The target was an Ecp2 effector protein domain-containing protein from Sordariomyceta, possibly represented here by a single domain.

Target sequence: MHFKLLSIMALAGFAAAAPSSPQAFKDLPDGPYKGVNNADGSSTVTNLETGQSFDFKAPAPAPAKRSIEKRFTDCWGYELDHSGVDEAVTSLKNWAGTGQDWSSQGTPSYFGYNARGVYVYYCINAPNSAGNIDVQDINYALGQMDAVCKRYEASYFRWEGSVEIIGNARSGTAVCRG

Starting minibinder sequence: EEEDENLTPAERLNRRRREKLRKIMEKIIKKLGGSFKSKLKSDPVLQMLYNKSKKPGASESQFKKYLKEFLEENQ

Computed backbone of the complex, before any changes:
Amino acid sequence: MHFKLLSIMALAGFAAAAPSSPQAFKDLPDGPYKGVNNADGSSTVTNLETGQSFDFKAPAPAPAKRSIEKRFTDCWGYELDHSGVDEAVTSLKNWAGTGQDWSSQGTPSYFGYNARGVYVYYCINAPNSAGNIDVQDINYALGQMDAVCKRYEASYFRWEGSVEIIGNARSGTAVCRG
Amino acid sequence: EEEDENLTPAERLNRRRREKLRKIMEKIIKKLGGSFKSKLKSDPVLQMLYNKSKKPGASESQFKKYLKEFLEENQ
């Protein structure tokens, strides 16, 4: 029942009717943002506190060197603002709690926190899919990222055989691209 | 397929938890048979179970919650 209520997509349907001009995601206020990647290569993010939506197109970041032994973790090769990471991670964990549902519709969908130019997020990396994330899952993913990448390096971890990803990146980075 | 001697106690516990959930998921897949793939595409509760079964150390209480919901939906 609760999962189906989240699947009603009322939250996803709250994308603001009066979107701002396209902007780099990095210029947006701190806070919670949901996002989807559109078929035309753009992304739409929505601030869940204000309901405001913004569209942007950002090039995919160049991948850093990867360890073949750690195929489920990718490192982007640049350092993030440390306080931004710590704040956004704390916020994502508070949101996830003991279990938080998230789903995608026609395209991959994600939710995360923007803090000081850092975006820390949970991604459903497939259309028409659903997942559940808790603090234990986030800690596991962050541990995998720290084992493979430098601490505070932009990176993501994906669970083998699942559509779920935890990542951090500079705000405005194209994430959750399927 | 992994050797237990190479894992920390926490990693070993997480592996056991994942194996438990994976085994339950395999039983569901066998019971659904040929309808599994189509039902997975259309049933968010089944998707939750499947995806949760893929995460090491996943919460058993959240999995059991969705398992109960799934079984009630499919009587």

All structures and effects described here are predictions from models, and none has been checked by experiment.

The first candidate changed the binder's K to A at position 55, in the loop after its third helix, and E to Q at position 69, in its fourth helix. Together these mutations were predicted to impair binding severely, and no reliable complex emerged. K55 had formed salt bridges with the target's D137 and E164, hydrogen-bonded to the backbone of N132 and rested against W159. Alanine has neither the reach nor the charge to do this. Since E69 had no persistent contact with the target, the missing lysine was the likelier cause, although the paired change could not prove it. The starting design remained the incumbent.

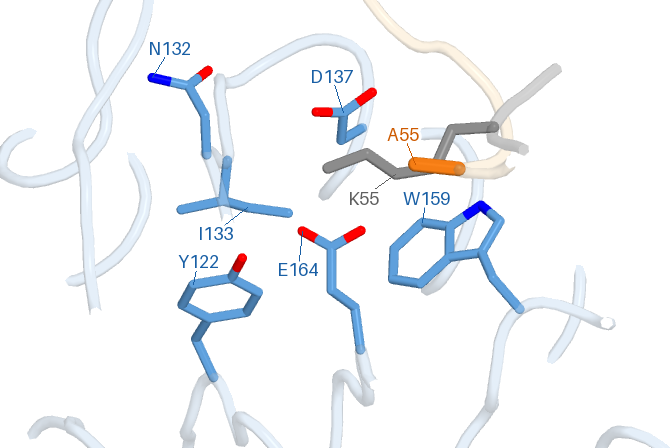
K to A at binder position 55, overlaid on the earlier pose near N132, D137, W159 and E164, with the old side chain gray, the new one orange and target residues blue. These views use one predicted model apiece and draw its polar contacts as dashes; a bond that most other predictions lack is treated as absent in the text.

The next candidate replaced M with H at position 48, in the third helix. Binding was predicted to suffer greatly. The methionine had lain against the target's D101, A130 and G131, whereas the histidine variant could not be placed with confidence. Alanine and glycine offer a shallow surface with exposed backbone, and a rigid, polar ring may have fitted it less well than a pliable nonpolar chain.

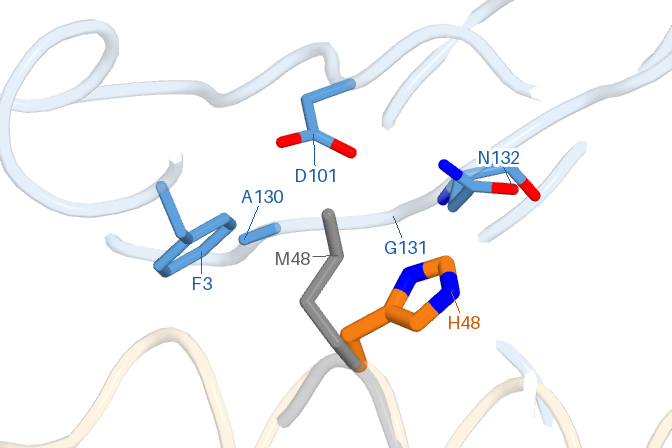
M to H at position 48, overlaid on the earlier pose beside the target's D101, A130 and G131.

Two mutations in the same helix followed, P to F at position 44 and N to Y at position 51. The pair was predicted to impair binding heavily and left the binding mode uncertain. P44 had only grazed the target's A130, while N51 had hydrogen-bonded to that residue's backbone. Tyrosine carries its polar group much farther out than asparagine and probably could not reproduce this bond. Either new ring might also have crowded the interface.

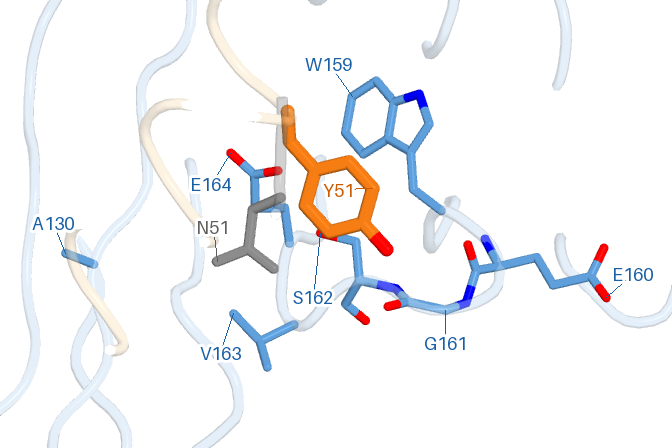
N to Y at position 51, overlaid on the earlier pose near the target's A130 and the stretch from W159 to E164.

Another candidate combined K to R at position 41, in the second helix, with Q to V at position 62, in the fourth. This was predicted to improve binding. Arginine, like the lysine before it, merely brushed the target's N128. Q62 had touched G99 and hydrogen-bonded to N132, and valine gave up both interactions to pack against N132 instead. A compact side chain may have settled there at less cost than a flexible amide, but neither mutation was tried alone, so the credit could not be assigned. Both were carried forward in the new incumbent.

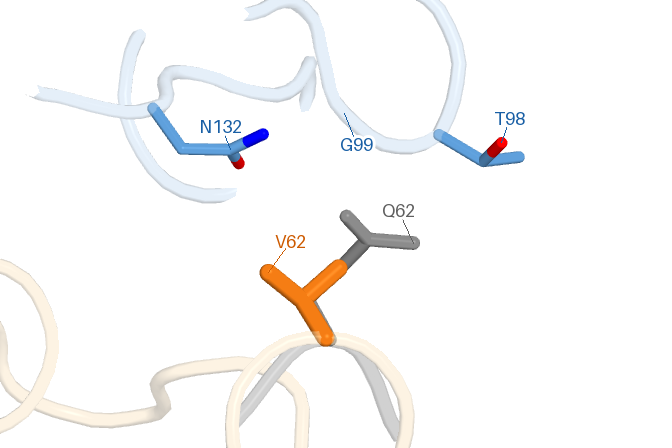
Q to V at position 62, with the target's T98, G99 and N132.

In the third helix, Q to H at position 47 was then paired with N to L at position 51. The predicted result was a large loss of binding, with no dependable placement on the target. Q47 had hydrogen-bonded to the backbone of the target's N128 and A130 and leaned on S129. In the incumbent, N51 bonded to S162 as well as to the A130 backbone. Leucine is close to asparagine in size but cannot form side-chain hydrogen bonds, and histidine presents its polar atoms differently from glutamine. Either change could have been responsible.

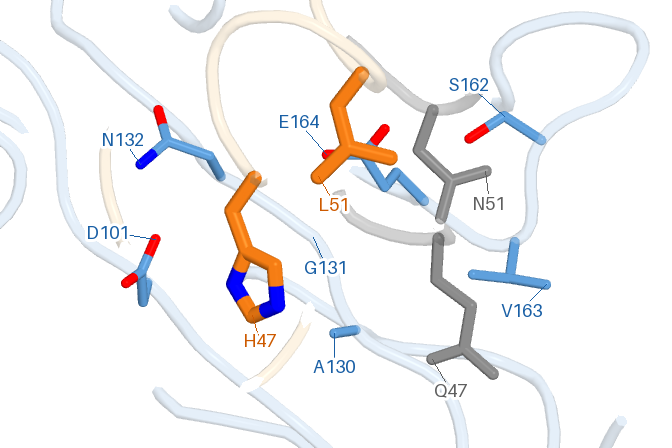
N to L at position 51 and Q to H at position 47, near the target's A130, G131, S162 and E164.

On its own, Q to L at position 47 was predicted to impair binding sharply. Again no trustworthy complex was obtained. Leucine removed the amide that had bonded to the target backbone at N128 and A130, and put a forked nonpolar group in its place. This candidate alone could not distinguish whether the lost bonds or the new shape mattered more.

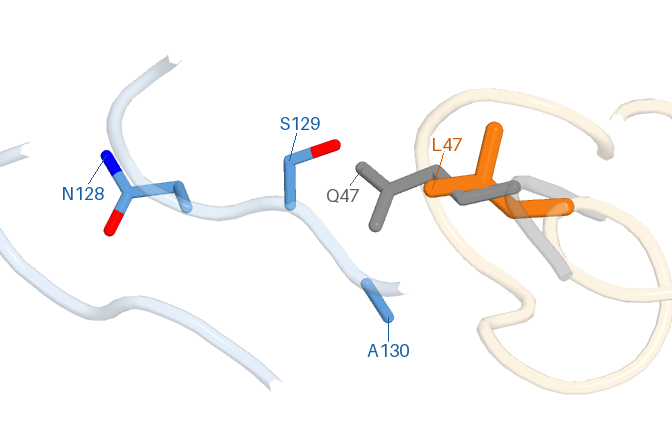
Q to L at position 47, beside the target's N128, S129 and A130.

Changing P to A at position 44 was predicted to impair binding. Both residues made only glancing contact with the target's A130, so the contacts did not account for the difference. Proline restricts the backbone and often sits well at the beginning of a helix, and here it may have helped to set the start of the binder's third helix. It was retained.

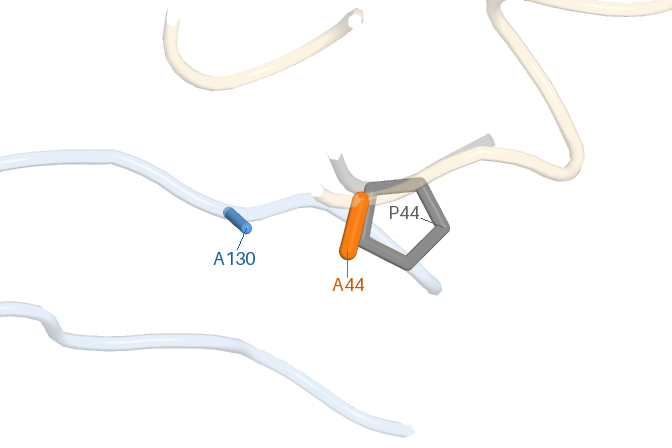
P to A at position 44, with the target's A130.

A single mutation, K to P at position 55, came next. It was predicted to weaken binding drastically, and the binder no longer had a well-defined position. Proline could supply neither the salt bridges to the target's D137 and E164 nor the long chain that had lain against W159. The result supported the importance of the lysine, although proline might also have distorted the binder's loop.

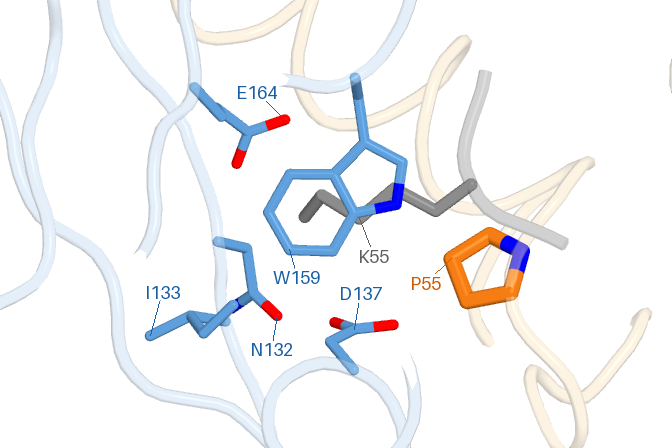
K to P at position 55, overlaid on the earlier pose among the target's N132, D137, W159 and E164.

With M changed to I at position 48, binding was predicted to improve. Isoleucine kept the packing against the target's A130 and G131 but no longer reached D101, so that contact appeared dispensable. Taken with the histidine result, this suggested that the patch preferred an aliphatic side chain. The shorter, less flexible isoleucine may have covered it while giving up less freedom of movement than methionine. I48 joined R41 and V62 in the incumbent.

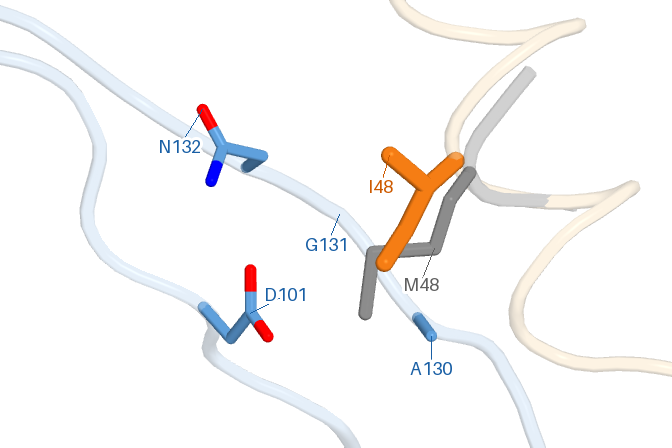
M to I at position 48, facing the target's D101, A130, G131 and N132.

The following candidate changed Q to A at position 47 and was predicted to improve binding. The hydrogen bonds to the target backbone disappeared, and the methyl group packed against S129 and A130. Elsewhere in the binder, N51 gained a hydrogen bond to S129 and contact with E164, and V62 showed packing against N132, while K52 lost its own packing on that residue. A small side chain may have let the helix seat more snugly. Because alanine lacks an amide too, the earlier leucine result now looked more like a problem of shape than of missing hydrogen bonds. This candidate became the incumbent.

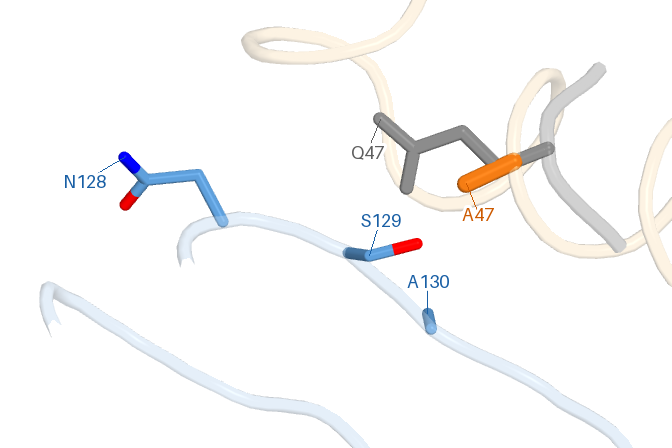
Q to A at position 47, next to the target's N128, S129 and A130.

For K to R at position 55, the prediction was a severe impairment of binding. Arginine preserved the salt bridges to the target's D137 and E164, the backbone bond to N132 and the contact with W159, though it no longer packed on E164. Larger differences lay farther away. The binder's A47 lost contact with S129 and A130, and N51 lost its bond to S129, while K52 regained packing on N132. The bulkier guanidinium group may have shifted the neighboring helix off its seat. Positive charge alone was evidently not enough at this position.

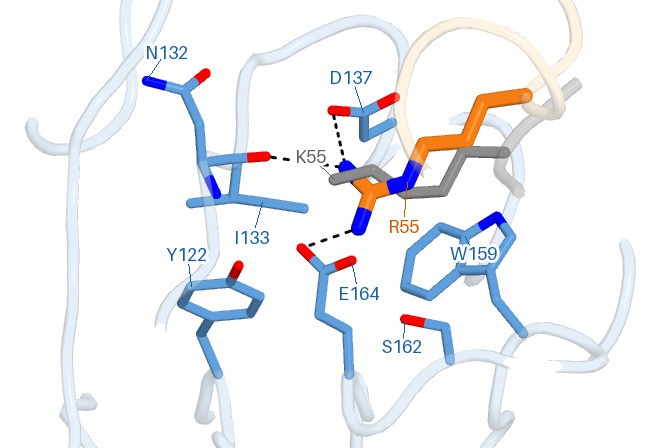
K to R at position 55, surrounded by the target's N132, D137, W159 and E164.

Replacing K with A at position 54, at the end of the third helix, was predicted to leave binding essentially unchanged. Alanine packed against the target's G161 and S162 just as lysine had, and the binder's N51 added packing on S162. The contact therefore seemed to need only the part of the residue nearest the backbone, with little contribution from the charged tip. The incumbent kept K54.

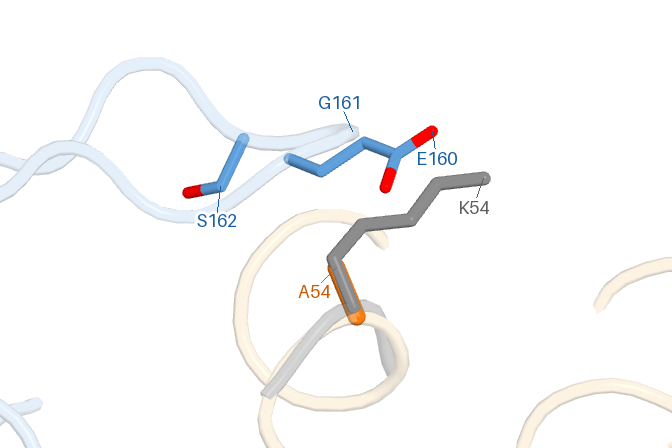
K to A at position 54, alongside the target's E160, G161 and S162.

K to M at position 54 was next combined with K to F at position 55. Binding was predicted to be greatly impaired, and no convincing arrangement of the two proteins was found. Methionine could plausibly have kept the modest packing on the target's G161 and S162. Phenylalanine, however, brought an uncharged ring to a site where lysine had paired with D137 and E164, and any contact with W159 was unlikely to compensate. Given the tolerance of alanine at position 54, position 55 was the more probable source of the loss.

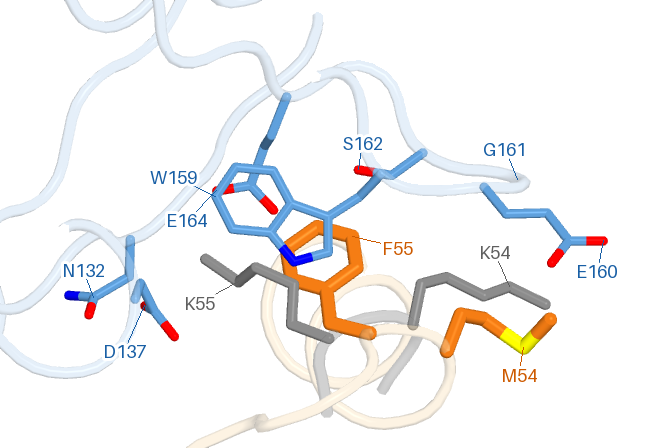
K to F at position 55 and K to M at position 54, with the target's D137, W159, G161, S162 and E164.

A further candidate carried L to Y at position 40, in the second helix, and Y to Q at position 66, in the fourth. These mutations were predicted to impair binding substantially. L40 had scarcely reached the target's N128, whereas the new tyrosine packed against S129 and hydrogen-bonded to it. At position 66, the shorter glutamine lost the hydrogen bond to D101 and only skimmed D101 and N132. The binder also lost the bond from N51 to S162, the bond from K52 to the N132 backbone and the packing of V62 on N132. A new contact at the edge thus came with a loosening of the center, though the two mutations' shares could not be separated.

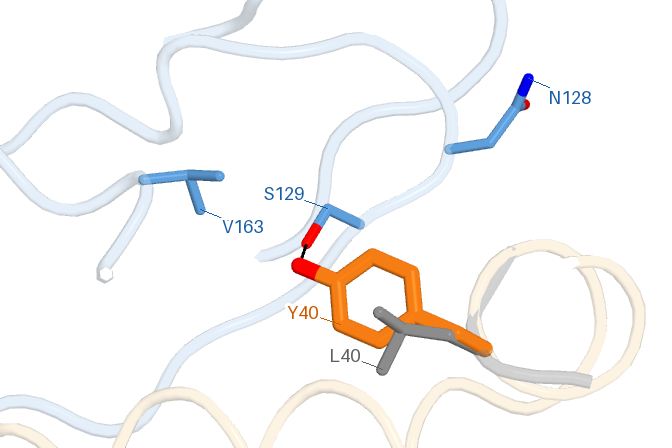
L to Y at position 40, near the target's N128, S129 and V163.

When K to A at position 52, in the third helix, was joined by K to D at position 55, binding was predicted to deteriorate severely. The complex could not be modelled with confidence. K52 had formed salt bridges with the target's D134 and D137 and hydrogen-bonded to both the side chain and backbone of N132. Alanine could do none of this, and aspartate at position 55 brought a negative charge toward D137 and E164. Lost attraction and added repulsion probably acted together, so the separate value of K52 remained untested.

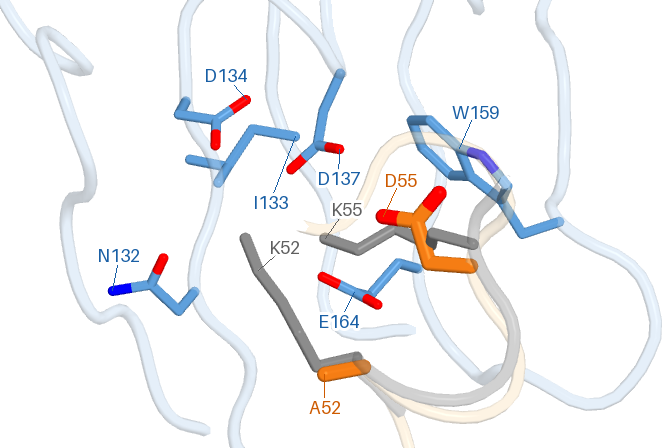
K to D at position 55 and K to A at position 52, overlaid on the earlier pose near the target's N132, D134, D137 and E164.

The mutation A to M at position 47 was predicted to impair binding. Methionine retained the packing on the target's S129 and A130 and extended it to N128. However, the binder's N51 lost its bond to S129 and its contact with E164, and V62 came away from N132, reversing the gains that had accompanied alanine. Unbranched methionine and glutamine could apparently be accommodated where leucine could not, but both may have held the helix slightly away from the target. A47 stayed.

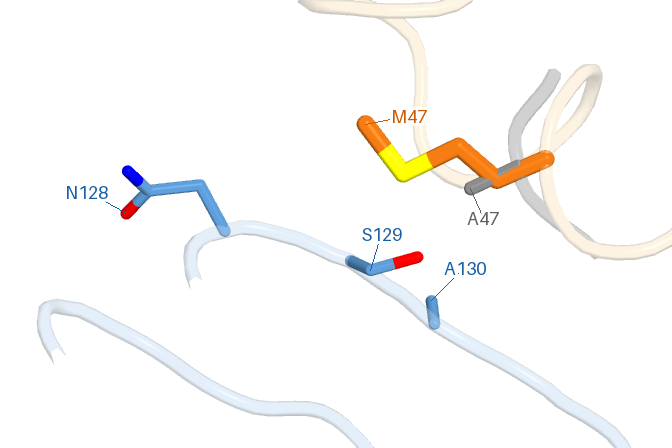
A to M at position 47, against the target's N128, S129 and A130.

The best design overall carried K to R at position 41, Q to A at position 47, M to I at position 48 and Q to V at position 62. It was predicted to bind far better than the starting design, with a confidently modelled interface.

Final minibinder sequence: EEEDENLTPAERLNRRRREKLRKIMEKIIKKLGGSFKSKLRSDPVLAILYNKSKKPGASESVFKKYLKEFLEENQ

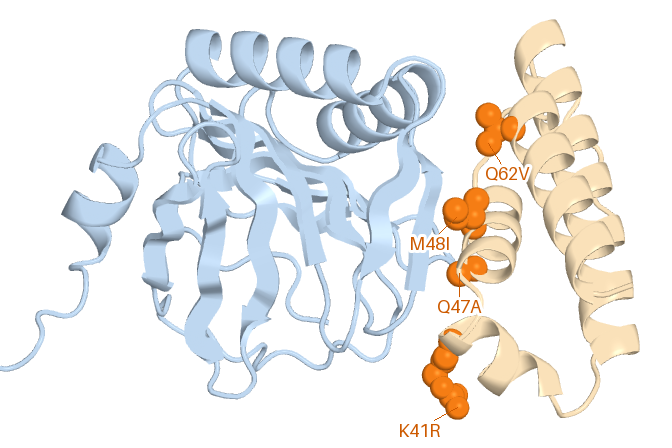
The whole final complex, with the target pale blue, the binder pale orange and the side chains that differ from the start shown as orange spheres.

For this target, the predictions favored a binder whose third helix lay close against the stretch from S129 to N132, with lysines reaching into the adjacent acidic patch. At binder position 55 they favored lysine specifically, paired with the target's D137 and E164 and resting on W159. The binder's K52 served D134, D137 and N132, while its N51 linked S129, A130 and S162 through hydrogen bonds. Both appeared worth keeping, although each was altered only alongside another mutation, as was Y66, which bonded to the target's D101.

Around this polar core, the predictions favored compact nonpolar side chains: alanine at binder position 47, isoleucine at 48 and, on less direct evidence, valine at 62. Proline was preferred to alanine at 44, position 54 accepted either lysine or alanine, and the unaltered P56 rested on the target's Y140. The changes to avoid were added bulk at 47, especially branched bulk, histidine at 48, and replacement of K55, even by arginine. Extra contacts at the rim offered no predicted advantage when the central ones were lost along the way.